User: How can a minibinder grip a site that combines an exposed strand edge, lysines, and a helical patch of histidines and acids? The target is an IrrE N-terminal-like domain-containing protein, possibly just one domain of it.

Target: MLSHNDIRIGFKKLGRKKVLGLAYKEENRIEIDSSLKGKDFINVTIHELLHILHPYLLEEEIDNSANVITHFLDKYGVIKTEENSNKIV

Starting binder: MRRLEQFRGPLAKSLAERYYRALRAGDEGRAERLTRRIRRLARRAGLSEDDADLFLSFAEVIDNGHFGPANMARLRRVFEALEEAQQ

Here is the predicted structure of the unmutated complex.
């Protein structure tokens, strides 16, 4: 079973190739487009990690999973809203 | 090549696979000839140079590359057009 210490991540300009991220399953390595920010960065990073952790999942299943996880991390992660928190740090 | 499974058109998929294999083998001459053939077919199919660039970018990385949904939808249309141009 893979842990976070077994996976490598790199950042590179990939926009010219119209690619958001790359997953090298045999190397347990991902590359993320260095121009990605915010939710797009989170979404693409989760997407590529899911390819490494669950290599038998279909692309559509991984895309949906990454979208769902990103949605909830965005809404409830480090986002502080006064409706959901007693105070703002 | 799992990402090729989402596309139809055996001739267009063969083009992508041959380009990928030429690059993996370091056969720059074959890759260059395939690039010219792909661009010619794209022009016959009424595709833009940017559409041909998208096809080539996908064929370069195939199973390893993640493209956004807009580009994947374009790519599906590009595969269909290239398939028709070869028939």

Advisor: It has to repay the cost of stripping water from polar groups, through hydrogen bonds, paired charges and buried nonpolar surface. All structures and binding changes here are computed predictions, not laboratory measurements. Each design is compared with the template, the best binder so far, and replacements always refer to the binder.

User: What does N64V do to the predicted strength of the complex?

Advisor: Nothing notable, so the template stays. In a binder loop, N64 makes a backbone hydrogen bond with target A23 and rests on Y24. Valine keeps both and adds packing on target L22 and A23, so the amide appears dispensable.

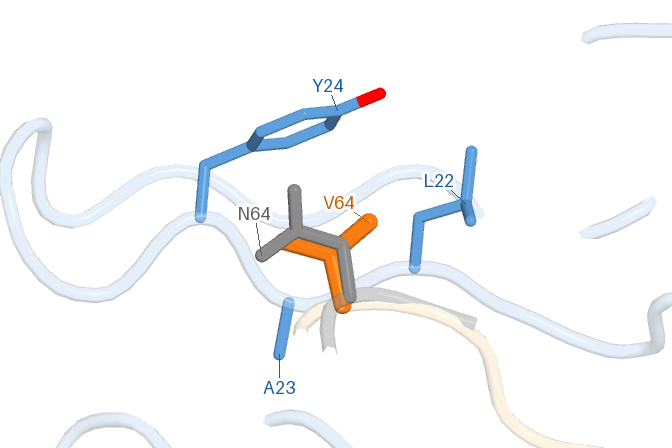
N64V beside target L22, A23 and Y24, with the old side chain gray, the new one orange and target residues blue. These views use one predicted model apiece and draw its polar contacts as dashes; a bond that most other predictions lack is treated as absent in the text.

User: Before I order S57Q/F67E, is it expected to hurt binding?

Advisor: Yes, predicted binding suffers. S57, in the third helix, lies against target K17, and loop residue F67 covers target K18 and V19. The variant has no reliable pose. Trading a ring for a charge may cost nonpolar contact, but either replacement could be responsible.

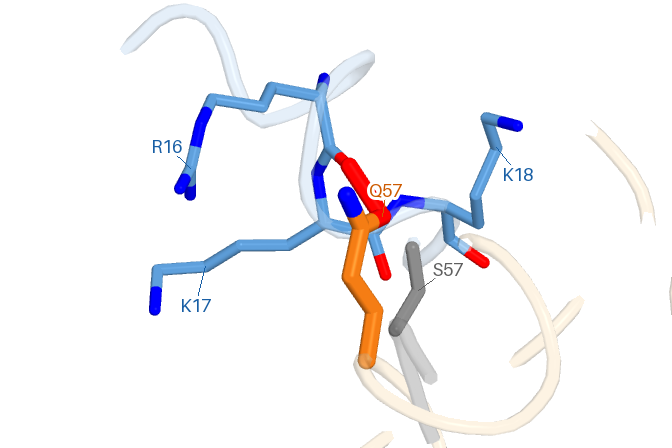
S57Q with target R16, K17 and K18.

User: Can G65T out-bind the template in the predictions?

Advisor: No, it falls short. G65 only grazes target V19, G21 and L22, and the threonine design cannot be placed confidently. The loop may need glycine's small size or backbone freedom.

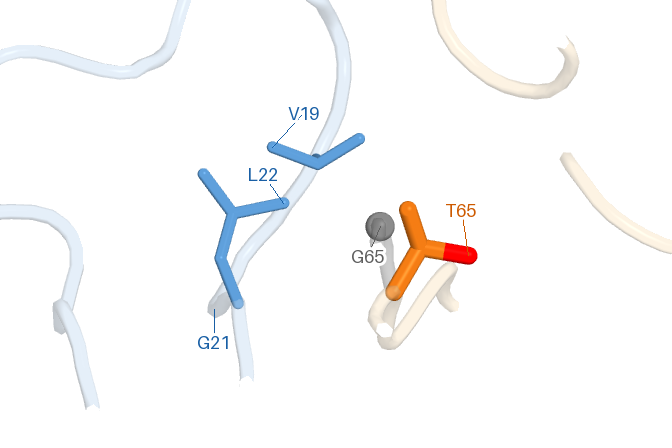
G65T with target V19, G21 and L22.

User: Is V61I harmful or helpful to the modelled complex?

Advisor: Harmful. Loop residue V61 packs against target L22, while isoleucine yields no trustworthy pose. The contacts don't explain why one added carbon matters.

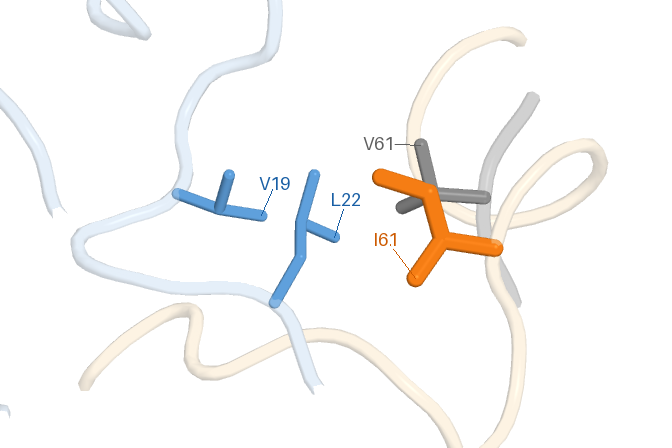
V61I with target V19 and L22.

User: Does V61T/F67Y undermine the template's predicted binding?

Advisor: No, it keeps pace, though it isn't adopted. Threonine, shaped like valine, still meets target L22, and tyrosine still covers K18 and V19. Binder H66 loses contact with target V44, at no evident overall cost.

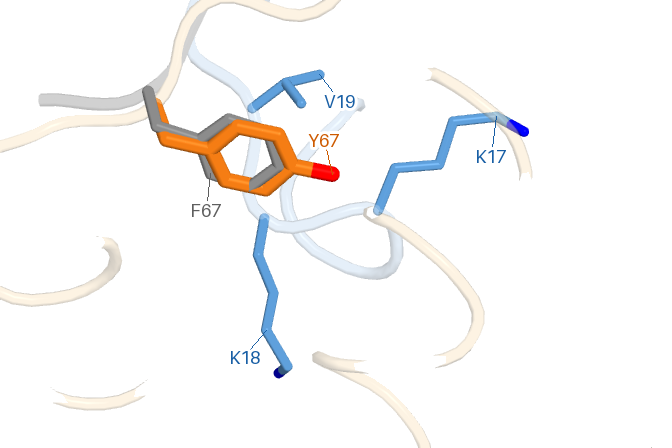
F67Y with target K17, K18 and V19.

User: How does H66Y change the predicted strength of the complex?

Advisor: It strengthens it greatly and becomes the template. H66 hydrogen-bonds through its backbone to target L20 and G21, packs on them and on V44, H47 and E48, and hydrogen-bonds to E48. Tyrosine keeps the backbone bonds and the packing on V44 and H47, giving up the rest. Binder R2 also gains contacts with target Y56 and L58. The larger ring may suit the helical patch better, even without the E48 bond.

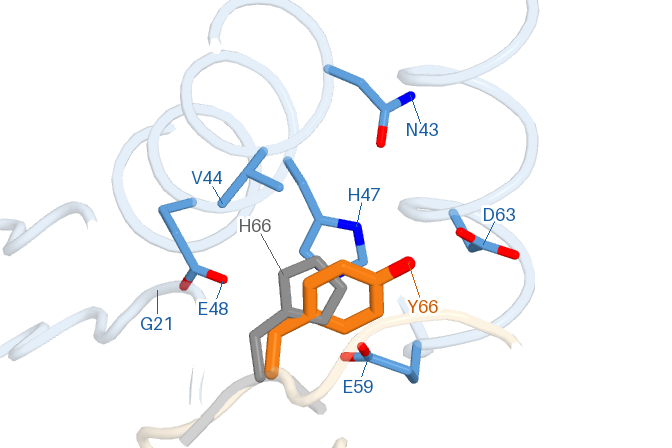
H66Y with target G21, N43, V44, H47, E48, E59 and D63.

User: Would ordering N64S/Y66H mean weaker predicted binding?

Advisor: Yes, much weaker. Serine keeps the backbone bond to target A23 but loses the packing on Y24. Histidine regains its bond to target E48 yet misses V44, and binder R2 leaves target Y56 and L58. Undoing the tyrosine probably explains much of this, though serine may contribute.

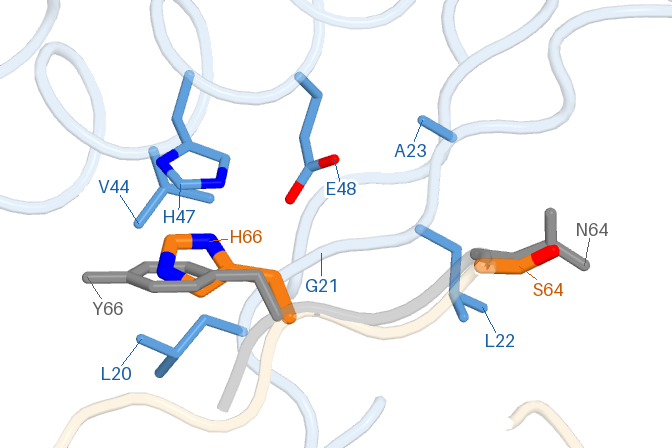
N64S/Y66H with target L20 to A23, V44, H47 and E48.

User: Can R33A/Y66H beat the template's predicted binding?

Advisor: No, it falls far short, with no dependable pose. R33, in the second helix, has no steady contact with the target, whereas Y66 sits on target V44 and H47. Losing tyrosine is again the likelier cause, though an effect of R33A on the fold can't be excluded.

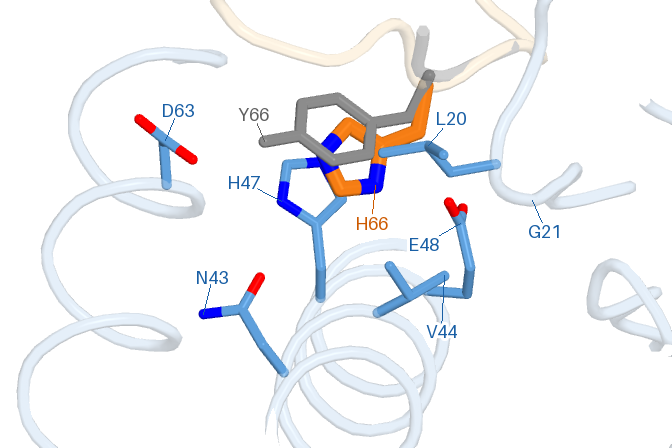
Y66H with target L20, G21, N43, V44, H47, E48 and D63.

User: Does R3K/G68V help or harm the modelled complex?

Advisor: It harms it badly. Near the binder's N-terminus, R3 forms salt bridges with target E48 and E59 and packs on H51, while G68 brushes target L20. The variant's placement is uncertain. Lysine may not reproduce arginine's broad, multi-donor tip, or valine may strain the loop; the two can't be separated.

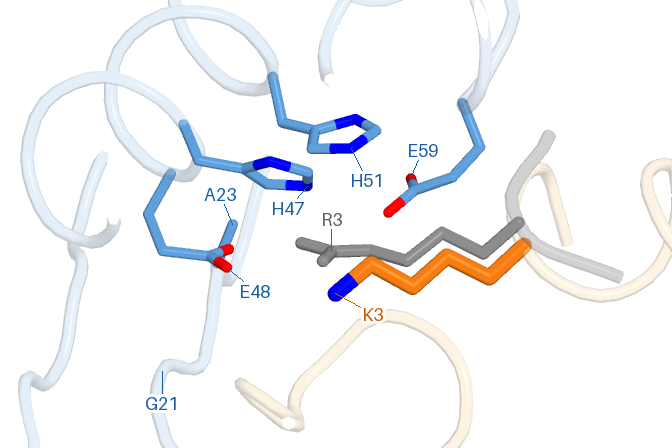
R3K, laid onto the template's pose, with target G21, A23, H47, E48, H51 and E59.

User: Does E60W undercut what the template is predicted to do well?

Advisor: Yes, severely. E60, in the third helix, packs against target K17 and forms a salt bridge with it. Tryptophan gives no credible pose, plausibly because it removes the charge pairing and adds bulk.

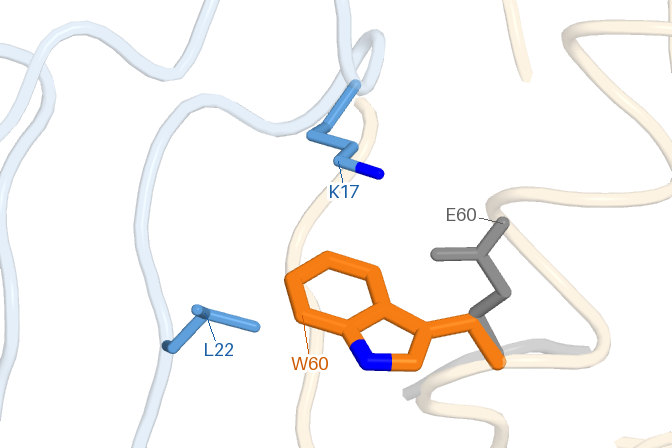
E60W with target K17 and L22.

User: What does R3L do to computed binding strength?

Advisor: It weakens it sharply. Arginine's contacts with target E48, E59 and H51 vanish, and leucine finds no steady partner. Binder R2 and Q6 lose packing too, and a new bond from binder Y66 to target D63 doesn't compensate. This acidic patch seems to want a long, positive side chain.

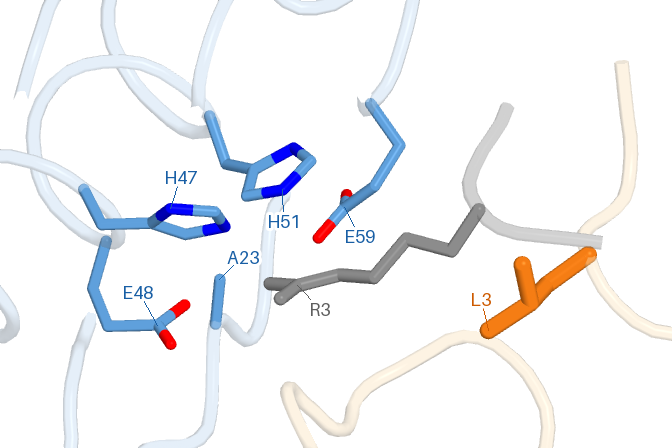
R3L with target A23, H47, E48, H51 and E59.

User: Before V61Y goes on the order sheet, is it predicted to hurt binding?

Advisor: No, it's essentially neutral, and the template stands. Valine packs only on target L22, while tyrosine spans K17, V19 and L22 and hydrogen-bonds to K17. However, binder R2 loses its hold on target Y56 and L58, which may offset the gain.

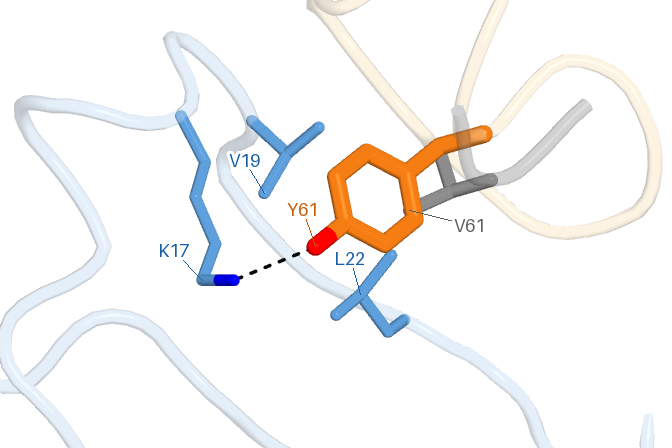
V61Y with target K17, V19 and L22.

User: With Y66 in place, can N64V out-bind the template?

Advisor: Yes, the predictions say it can, and it is carried forward. Valine retains the backbone bond to target A23 and the packing on Y24, and adds packing on A23. Binder M1 takes over from R2, meeting target K25, P55 and L58. Valine's strand-friendly shape may help, but the same replacement was neutral earlier, so its value appears to depend on context.

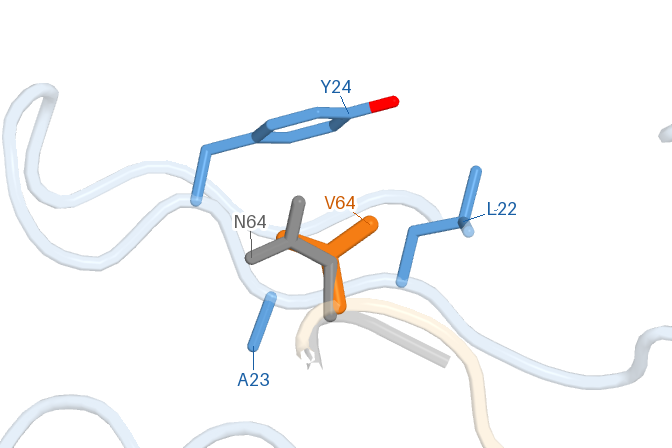
N64V with target L22, A23 and Y24.

User: Is V64I/G65A helpful or harmful in the predictions?

Advisor: Very harmful. V64 lies on target A23 and Y24, and G65 skims G21 and L22; enlarging both leaves no convincing pose. Together with G65T, this suggests the loop needs its glycine, although isoleucine could share the blame.

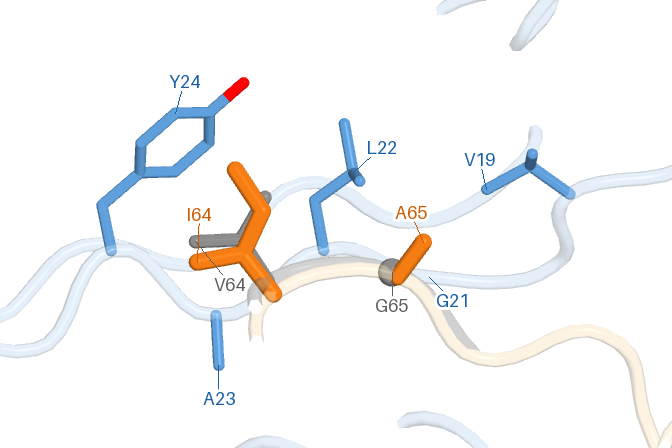
V64I/G65A with target V19, G21, L22, A23 and Y24.

User: Does F67Y on its own undermine the template's predicted binding?

Advisor: Yes, it does. Both rings pack on target K18 and V19, so the contacts don't account for the loss. The hydroxyl was tolerated earlier, but alongside V61T and in a different template.

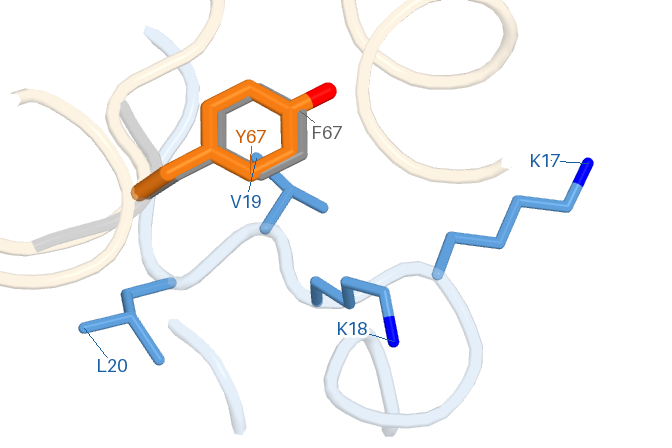
F67Y with target K17, K18, V19 and L20.

User: What happens to the predicted strength with V61S?

Advisor: It drops. Valine packs on target L22, which serine hardly reaches. A like-charge approach between binder R74 and target K18 disappears, but the lost nonpolar contact probably matters more.

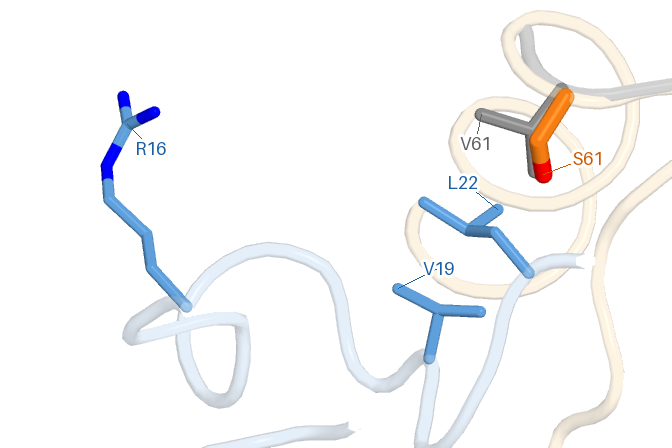
V61S with target R16, V19 and L22.

User: If I order Y20H/V61F, should I expect binding to suffer?

Advisor: No, it is predicted to improve, and this becomes the template. Binder position 20, in the first helix, has no steady target contact with either residue. Phenylalanine extends valine's packing from target L22 to K17 and V19. Binder Y66 also gains target L20, and R74 is no longer close to target K18. The new ring is the likelier contributor, but no design isolates it.

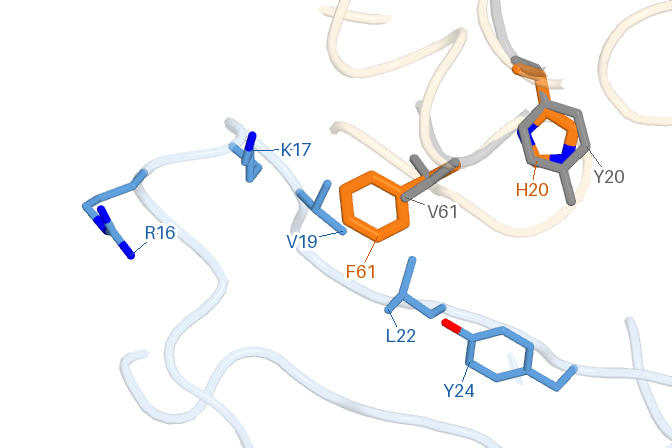
Y20H/V61F with target R16, K17, V19, L22 and Y24.

User: Can R3M outdo the template in predicted binding?

Advisor: No, it falls short. In this template, R3 pairs with target E48 and lies on H51, whereas methionine only grazes E59. Binder M1, Q6 and F61 also shed contacts. Length without charge seems insufficient.

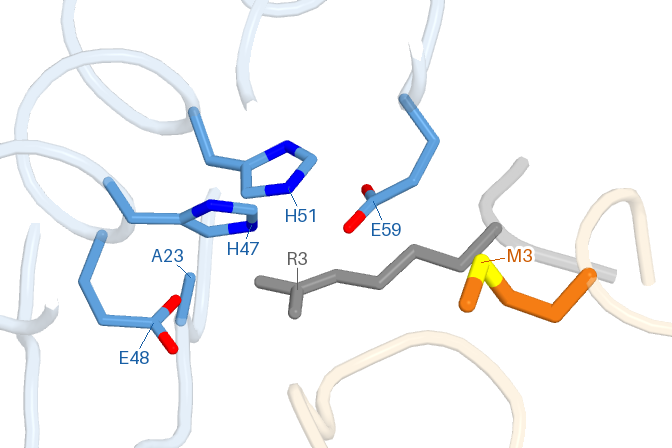
R3M with target A23, H47, E48, H51 and E59.

User: Which design is best overall, and what does this target want?

Advisor: The best carries Y20H/V61F/N64V/H66Y. It has a confidently modelled interface and is predicted to bind far better than the start.

Final binder: MRRLEQFRGPLAKSLAERYHRALRAGDEGRAERLTRRIRRLARRAGLSEDDADLFLSFAEFIDVGYFGPANMARLRRVFEALEEAQQ

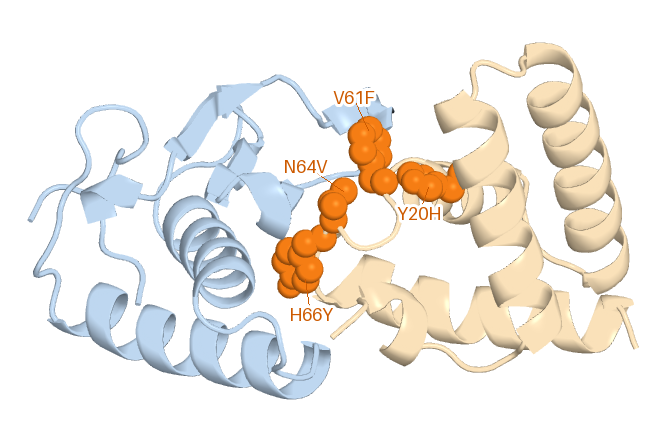
The final complex, with the target pale blue, the binder pale orange and side chains that differ from the start as orange spheres.

The predictions favor a loop that pairs with the target's strand through backbone bonds, from binder 64 to target A23 and from binder 66 to target L20 and G21. Tyrosine at 66 gives the clearest gain, packing on target L20, V44 and H47 and, in the final model, bonding to D63. Around it, they favor valine at 64 against target Y24, glycine at 65, phenylalanine at 67 over target K18 and V19, and probably phenylalanine at 61 across target K17, V19 and L22.

They also favor complementary charges on either side: binder R3 against target E48, and binder E60 against target K17. Binder D50 pairs with target K18, though that position is never varied.

They disfavor uncharged replacements at 3, tryptophan at 60, serine or isoleucine at 61, larger residues at 65, a return to histidine at 66 and, in the later template, tyrosine at 67.